# Side-chain swaps in a nanobody against a resolvase helix-turn-helix domain

The target is the helix-turn-helix domain of a resolvase from Eubacteriales.

Target sequence: MECQEKEEAIKKYIVYMNETNNDKCLEMVDCVKLTDEKARENIKEIGKLQNISDIQRLDKERRNIILKKAKEIEGISILQISRVTGINRTAVMKA

Starting nanobody (VHH), numbered sequentially along the chain: QVQLQESGGGLVQPGGSLRLSCAASGTSDHLYRMGWYRQAPGKERELVASISLSGNTEYAESVEGRFTISRDNVKNTLYLQMNSLKPEDTAMYYCRDMIYGSWGQGTQVTVSS

This is the structural model for those sequences.
């Protein structure tokens, strides 16, 4: 699932092994990740939403279409979608 | 998922103009946020300009006022009008789907006397 993230994670792991240990180095192993702000912007654009919370008020069919597209956003995770949309993780996964 | 194809690059003298095009195909969905990036030899690829589905634009500081991004949502085509070109604009220019991460193959722009 994470082909490009896997390649970048390997490179970051090598850098980590060559430097002194600290928790900040481990945080940098996270590959292409979106900020929550950009995740909200991208999901709002996909769903043509004025506010990210509006997704919670859509009927299930429309909501699931947006969630399905959102899962394909480069660098996004299901946890992040759940966090920024307020839709529980299981519903995001099943979408 | 989307296939992107750039065109319009070439050799131009300083002060000249070029218009880049990016044709998108292979999807029945809307194109959302789209962008132009460039990469000069030995440098990292950098965002030049982006445009949202609704037409909101952003520009790198180095090109603002000289470059204009636009889109034709009927033709699924992205444009970059480049005016007042400088030698430092020399780079390979790439079209990108900024939501799903797809890249075009690039078109070379060379600004040289």
């Amino acid at each position: 699932m994470e082909c490009q993230e896997k390649e970048e994670a390997i490179k970051k792991y090598i850098v980590y092994m060559n430097e002194t240990n600290n928790d900040k180095c481990l945080e940098m192993v996270d590959c292409v990740k979106l900020t929550d702000e950009k995740a909200r912007e991208n999901i709002k654009e996909i769903g043509k939403l004025q506010n990210i919370s509006d997704i919670q008020r859509l009927d299930k069919e429309r909501r699931n279409i947006i969630l399905k597209k959102a899962k394909e956003i480069e660098g996004i995770s299901i946890l992040q979608i759940s966090r920024v949309t307020g839709i529980n993780r299981t519903a995001v996964m099943k979408a | 998922q989307v296939q992107l194809q750039e065109s319009g690059g070439g050799l131009v003298q300083p002060g000249g103009s070029l218009r880049l095009s990016c044709a998108a195909s292979g999807t029945s969905d809307h194109l959302y946020r789209m962008g132009w990036y460039r990469q000069a030899p030995g440098k990292e690829r950098e965002l030049v300009a982006s445009i949202s589905l609704s037409g909101n634009t952003e520009y790198a500081e180095s090109v603002e006022g000289r470059f204009t991004i636009s889109r034709d949502n009927v033709k699924n085509t992205l444009y970059l009008q480049m005016n007042s070109l400088k030698p430092e604009d020399t780079a390979m220019y790439y079209c990108r789907d900024m939501i799903y991460g797809s890249w075009g193959q690039g078109t070379q722009v060379t600004v040289s006397s």

All structures and binding outcomes here are computed predictions, with no measurements behind them.

## 1. Y32E

In the starting design, which is the initial running best, binder Y32 in CDR1 rests against target E45 and I46 and hydrogen-bonds to target K69. The Y32E variant is predicted to underperform the running best.

The glutamate keeps the packing and forms a salt bridge with target K48, but the bond to K69 is gone. Binder R33 and L53 also lose their backbone hydrogen bonds to target E45, and L53 stops packing against it. These losses probably outweigh the new charge pair, and the swap is dropped.

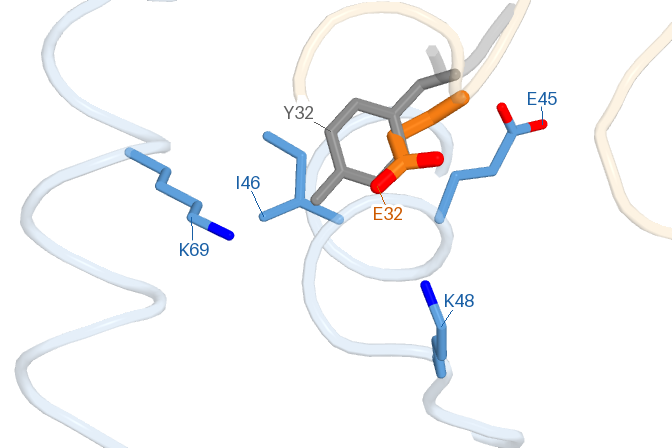
Y32E, with the old side chain in gray, the new one in orange and target E45, I46, K48 and K69 in blue. These views use one predicted model apiece and draw its polar contacts as dashes; a bond that most other predictions lack is treated as absent in the text.

## 2. Y100H

Binder Y100, in CDR3, lies against target E72 and I73, where a helix gives way to a loop. Y100H yields a binder expected to grip the target far less firmly than the running best.

The variant cannot be placed on the target with confidence, so its contacts are unknown. The smaller, more polar histidine ring may cover this surface poorly. Tyrosine stays.

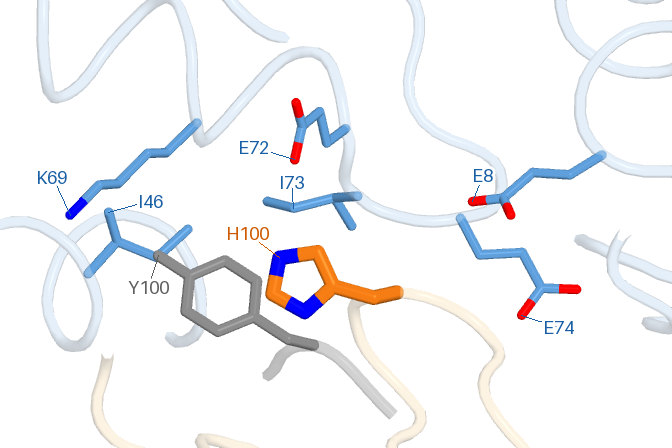
Y100H near target I46, K69, E72, I73 and E74.

## 3. I99L

Binder I99, in CDR3, contacts target N42 and shares a backbone-to-backbone hydrogen bond with target E74. Under I99L, predicted binding is much worse.

No reliable binding mode emerges, and isoleucine is retained. Since leucine has the same size and similar hydrophobicity, shape is the likely cause: branching next to the backbone may help isoleucine hold the main chain in position for that bond.

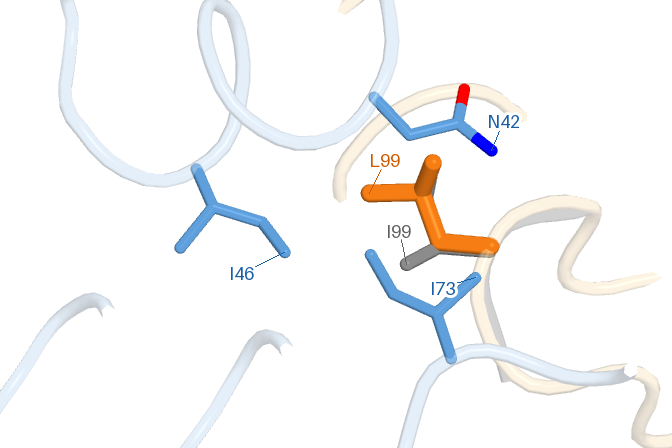
I99L laid onto the earlier design's pose, with target N42, I46 and I73.

## 4. D29E, Y32L and R33K

All three swaps fall in CDR1. Binder D29 forms a salt bridge with target K69, and binder Y32 hydrogen-bonds to that lysine while contacting target E45 and I46. Binder R33 holds E45 through a salt bridge and a backbone hydrogen bond. According to the model, the combination likely enhances binding, and it becomes the running best.

E29 preserves the bridge to K69, while L32 keeps the packing without the hydrogen bond. K33 retains the backbone bond to E45, but loses the salt bridge and sits near the like charge of target K38. Elsewhere, binder Y100 gains contact with target I46, and binder L53 stops packing against E45. The smaller leucine may allow a closer hydrophobic fit around I46, although no swap can be credited individually.

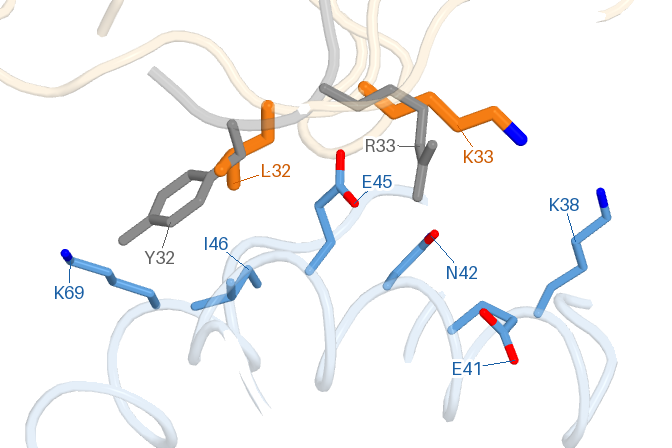
Y32L and R33K with target K38, N42, E45, I46 and K69.

## 5. Y100D

Binder Y100 now rests on target I46 and E72. Y100D is predicted to make the nanobody bind far worse.

The model finds no convincing complex, and the swap is discarded. Aspartate removes the ring and would bring a negative charge near target E72 and E74, either of which could explain the loss.

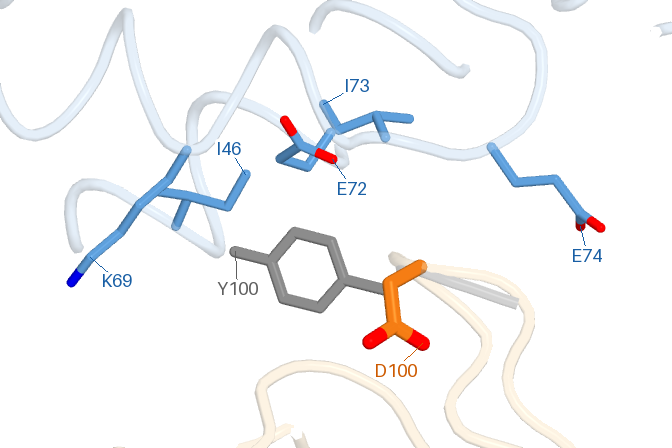
Y100D superimposed on the earlier pose, with target I46, E72, I73 and E74.

## 6. E29D, S52F and Y100L

Binder E29 pairs with target K69, binder S52 in CDR2 grazes target E45, and binder Y100 contacts target I46 and E72. In the prediction, this set of swaps falls far short of the running best.

Its placement is uncertain, and none of the swaps is kept. Aspartate at 29 bridges to K69 in the starting design, so the added bulk at 52 or the missing ring at 100 is the likelier cause.

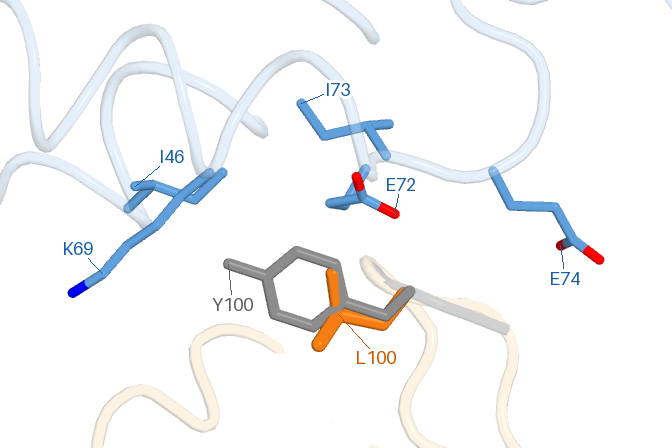
Y100L overlaid on the earlier pose, with target I46, K69, E72 and I73.

## 7. Y100I

This swap replaces the binder ring lying on target I46 and E72 with a branched aliphatic side chain. Y100I yields a binder whose modelled grip is much weaker than that of the running best.

No dependable pose results, and tyrosine remains. Because the swap is made alone, it suggests that hydrophobicity is not enough here. Tyrosine's flat face, reach or hydroxyl may be needed.

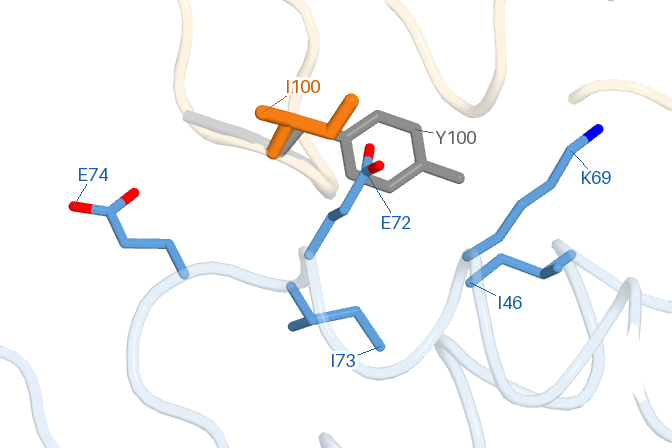
Y100I beside target I46, E72, I73 and E74.

## 8. L32I, Y100D and G101V

Binder L32 contacts target E45 and I46, binder Y100 contacts target I46 and E72, and binder G101 in CDR3 only brushes target E74. Under these swaps, computed binding is far worse.

The interface is unresolved, and the set is dropped. Y100D causes a large predicted loss by itself, so the variant says little about L32I or G101V.

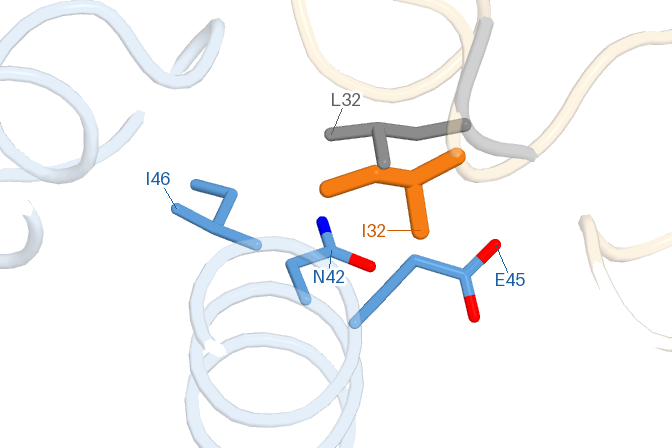
L32I laid onto the earlier pose, with target N42, E45 and I46.

## 9. E29W, L53N and Y100H

Binder E29 bridges to target K69. Binder L53, in CDR2, makes a backbone hydrogen bond to target E45 and leans on target K48, while binder Y100 covers target I46 and E72. By the model's account, these swaps likely diminish binding greatly.

With no trustworthy pose, the cause is open. Tryptophan cannot form the salt bridge, asparagine offers less nonpolar surface than leucine, and Y100H is already disfavored in the starting design. The running best stands.

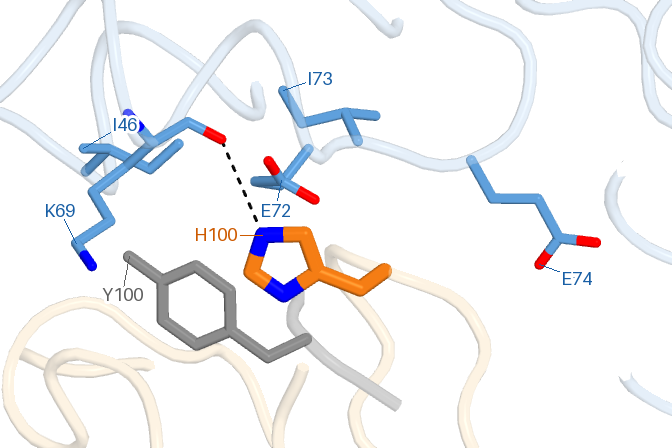
Y100H with target I46, K69, E72 and I73.

## 10. S52H

Binder S52 makes only marginal contact with target E45. S52H is expected to make the nanobody bind much worse.

The variant has no well-defined position on the target, and serine is kept. Light contact need not mean spare room: a ring here may crowd E45 or disturb the binder's own CDR2.

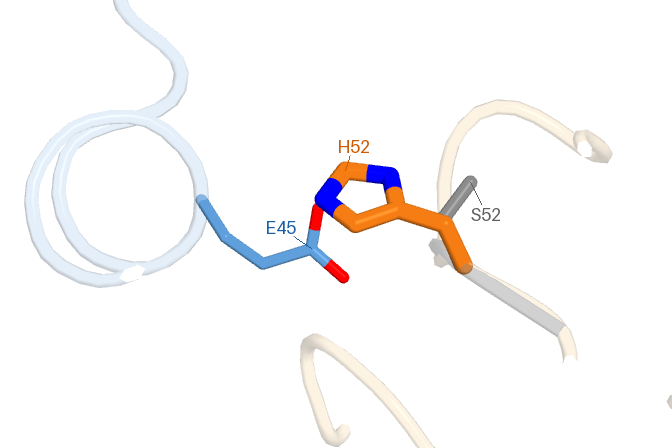
S52H superimposed on the earlier pose, next to target E45.

## 11. G101A

Binder G101 scarcely meets target E74, and alanine adds just a methyl group. G101A is predicted to underperform the running best by a wide margin.

No credible complex is obtained, and the slight original contact does not explain so large a loss. CDR3 may need a backbone conformation or tight spacing that glycine permits. Glycine stays.

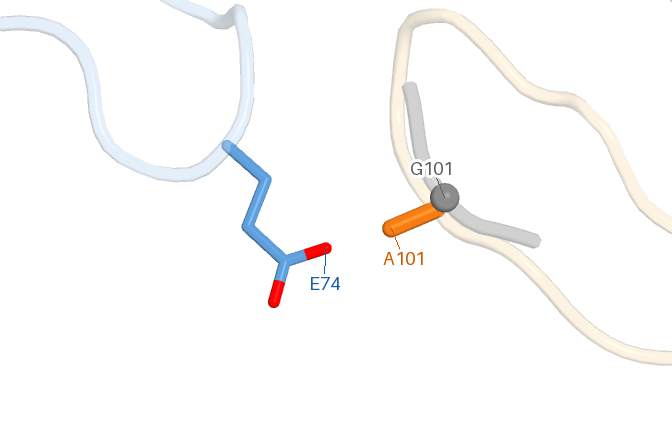
G101A beside target E74.

## 12. Y100H

Histidine again replaces binder Y100 alone, now with the revised CDR1 and with the tyrosine contacting target I46 and E72. The resulting binder is predicted to hold the target far less firmly than the running best.

Its pose is again uncertain, and the swap is discarded. The same result in both backgrounds suggests that a small aromatic ring cannot stand in for tyrosine.

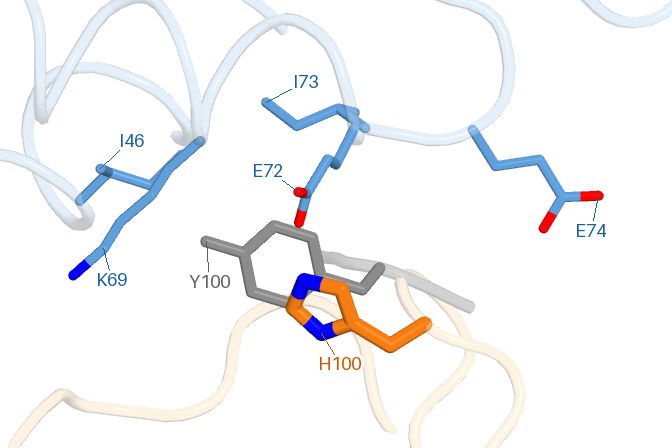
Y100H among target I46, K69, E72, I73 and E74.

## 13. I99S

Binder I99 sits against target N42 and I46, with its backbone hydrogen-bonded to that of target E74. Under I99S, modelled binding is far worse.

The new contacts cannot be assigned, and isoleucine remains. Serine could in principle make the same backbone bond but would supply little packing. Together with I99L, this suggests that both nonpolar bulk and its shape matter.

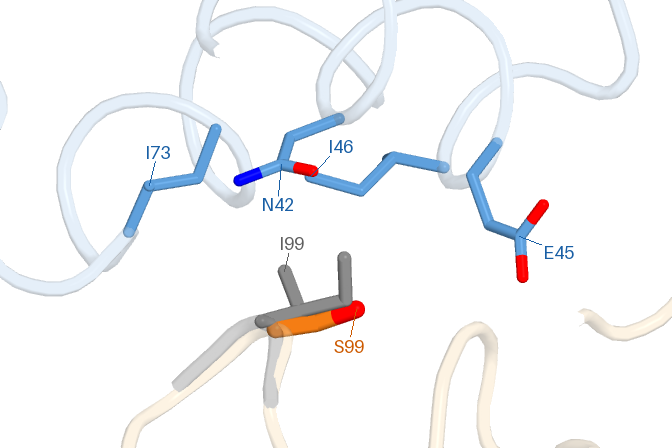
I99S overlaid on the earlier pose, with target N42, E45, I46 and I73.

## 14. E29I, L32N and Y100N

Binder E29 pairs with target K69. Binder L32 and Y100 both contact target I46, and also reach target E45 and E72, respectively. The model indicates that these swaps likely weaken binding severely.

No clear binding mode appears, and the set is dropped. It removes a charge partner for K69 and puts small polar amides around I46. Either change could be costly, but their effects cannot be separated.

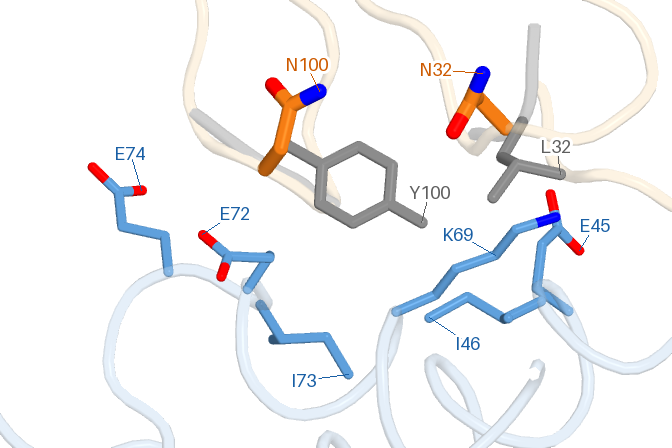
Y100N and L32N laid onto the earlier pose, with target E45, I46, K69 and E72.

## 15. L32I, L53F and Y100E

Binder L32 rests on target E45 and I46. Binder L53 contacts target K48 and makes a backbone hydrogen bond to E45, while binder Y100 lies on target I46 and E72. Together, the swaps are predicted to make the nanobody bind far worse.

The variant cannot be reliably positioned and is set aside. Like Y100D, Y100E would put an acid near target E72 and E74. That may suffice, though the reshaped side chains at 32 and 53 could contribute.

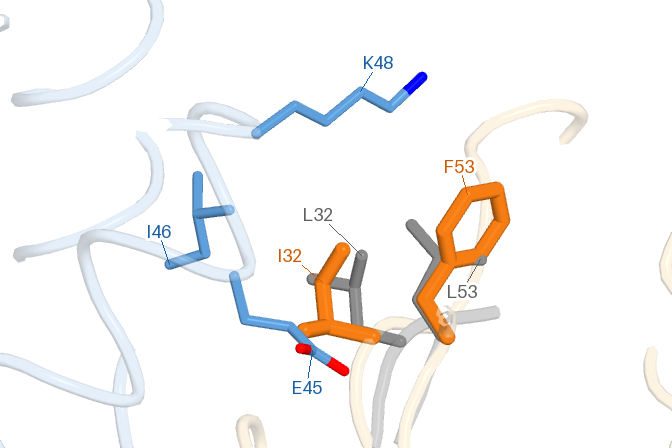
L32I and L53F superimposed on the earlier pose, with target E45, I46 and K48.

## 16. S52H, R96L and Y100R

Binder S52 skims target E45, binder R96 in CDR3 forms a salt bridge with target E74, and binder Y100 contacts target I46 and E72. This set is computed to perform far below the running best.

No convincing pose is found, and nothing carries forward. S52H is strongly disfavored alone, so neither the loss of charge at 96 nor the arginine at 100 can be judged separately.

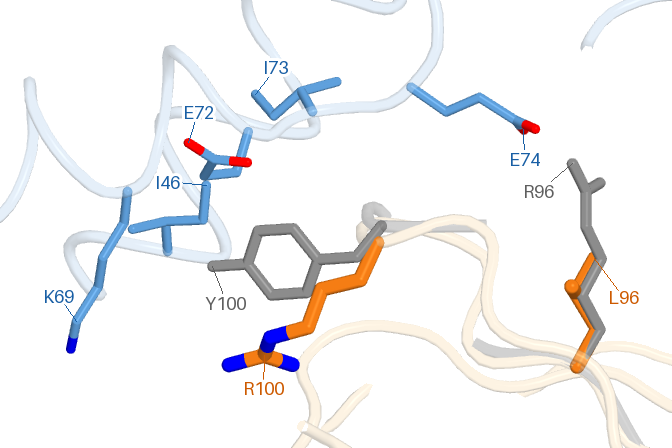
Y100R and R96L overlaid on the earlier pose, with target I46, K69, E72 and E74.

## 17. R96K

Lysine replaces binder R96, the salt-bridge partner of target E74. R96K yields a binder predicted to grip the target more firmly, and it becomes the running best.

K96 keeps the bridge to E74, and binder K33 is no longer close to the like charge of target K38. The slimmer lysine may permit a small adjustment that eases this repulsion while preserving the charge pair.

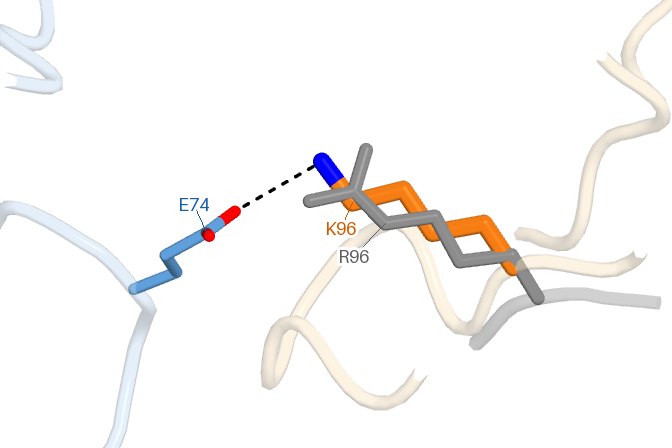
R96K with target E74.

## 18. L32Y, I99P and Y100W

Binder L32 contacts target E45 and I46. Binder I99 now meets target N42, E45 and I46 and bonds to the backbone of target E74, while binder Y100 lies on target I46 and E72. Under these swaps, predicted binding is much worse.

The complex is poorly defined, and the set is dropped. Proline restricts the backbone and lacks an amide hydrogen, so it could disrupt the bond to E74. Tryptophan may also be too large, and tyrosine restores bulk at 32, but none of these effects is isolated.

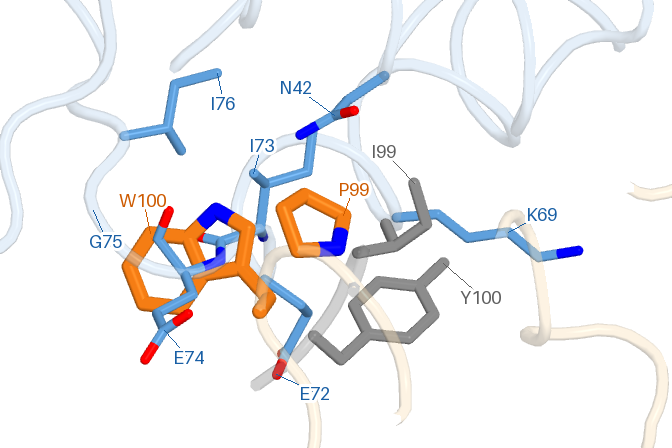
Y100W and I99P laid onto the earlier pose, with target N42, E72, I73 and E74.

## 19. L32I, K33D and S52G

All three binder positions meet target E45: L32 packs against it and target I46, K33 makes a backbone hydrogen bond, and S52 touches it lightly. From the model, the combination likely reduces binding sharply.

No reliable contacts can be read, and the running best is unchanged. Aspartate at 33 may repel E45, while glycine could loosen CDR2 and isoleucine could alter the packing.

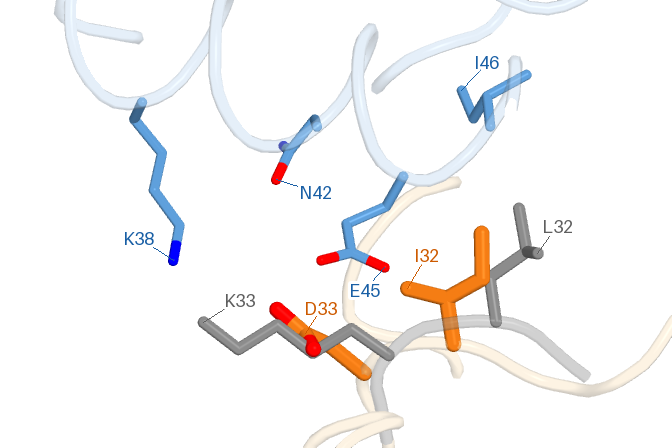
L32I and K33D with target K38, N42, E45 and I46.

## The final design and what the target favors

The best design overall carries D29E, Y32L, R33K and R96K. It is predicted to bind far better than the starting nanobody, with moderate confidence in the modelled interface.

Final sequence: QVQLQESGGGLVQPGGSLRLSCAASGTSEHLLKMGWYRQAPGKERELVASISLSGNTEYAESVEGRFTISRDNVKNTLYLQMNSLKPEDTAMYYCKDMIYGSWGQGTQVTVSS

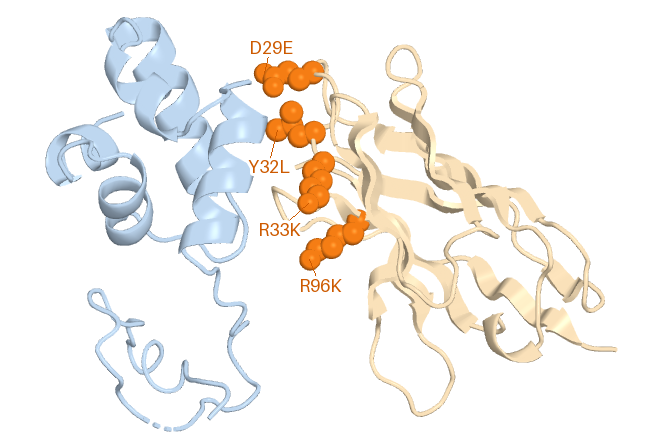
The whole final complex, with the target in pale blue, the binder in pale orange and the side chains that differ from the start as orange spheres.

The predictions favor a closely fitted hydrophobic group of binder L32, I99 and Y100 around target I46. Position 99 prefers isoleucine, which also contacts target N42 and E45 and pairs its backbone with that of target E74. Position 100 prefers tyrosine, which extends to target E72. Histidine, aspartate and isoleucine each fare far worse there as single swaps. Support for leucine at 32 comes only from a combination.

Around this group, the predictions favor complementary charges: an acid at binder 29 for target K69, and a base at binder 96 for target E74, with lysine ahead of arginine. They also favor keeping the backbone hydrogen bonds from binder 33 and 53 to target E45, whereas the salt bridge from 33 appears dispensable.

Binder 52 and 101 are best left small, as serine and glycine, despite their slight contacts. The predictions argue against enlarging either, reshaping I99, replacing Y100, or placing an acid at binder 32 or 100 (and possibly 33) beside the target's glutamates.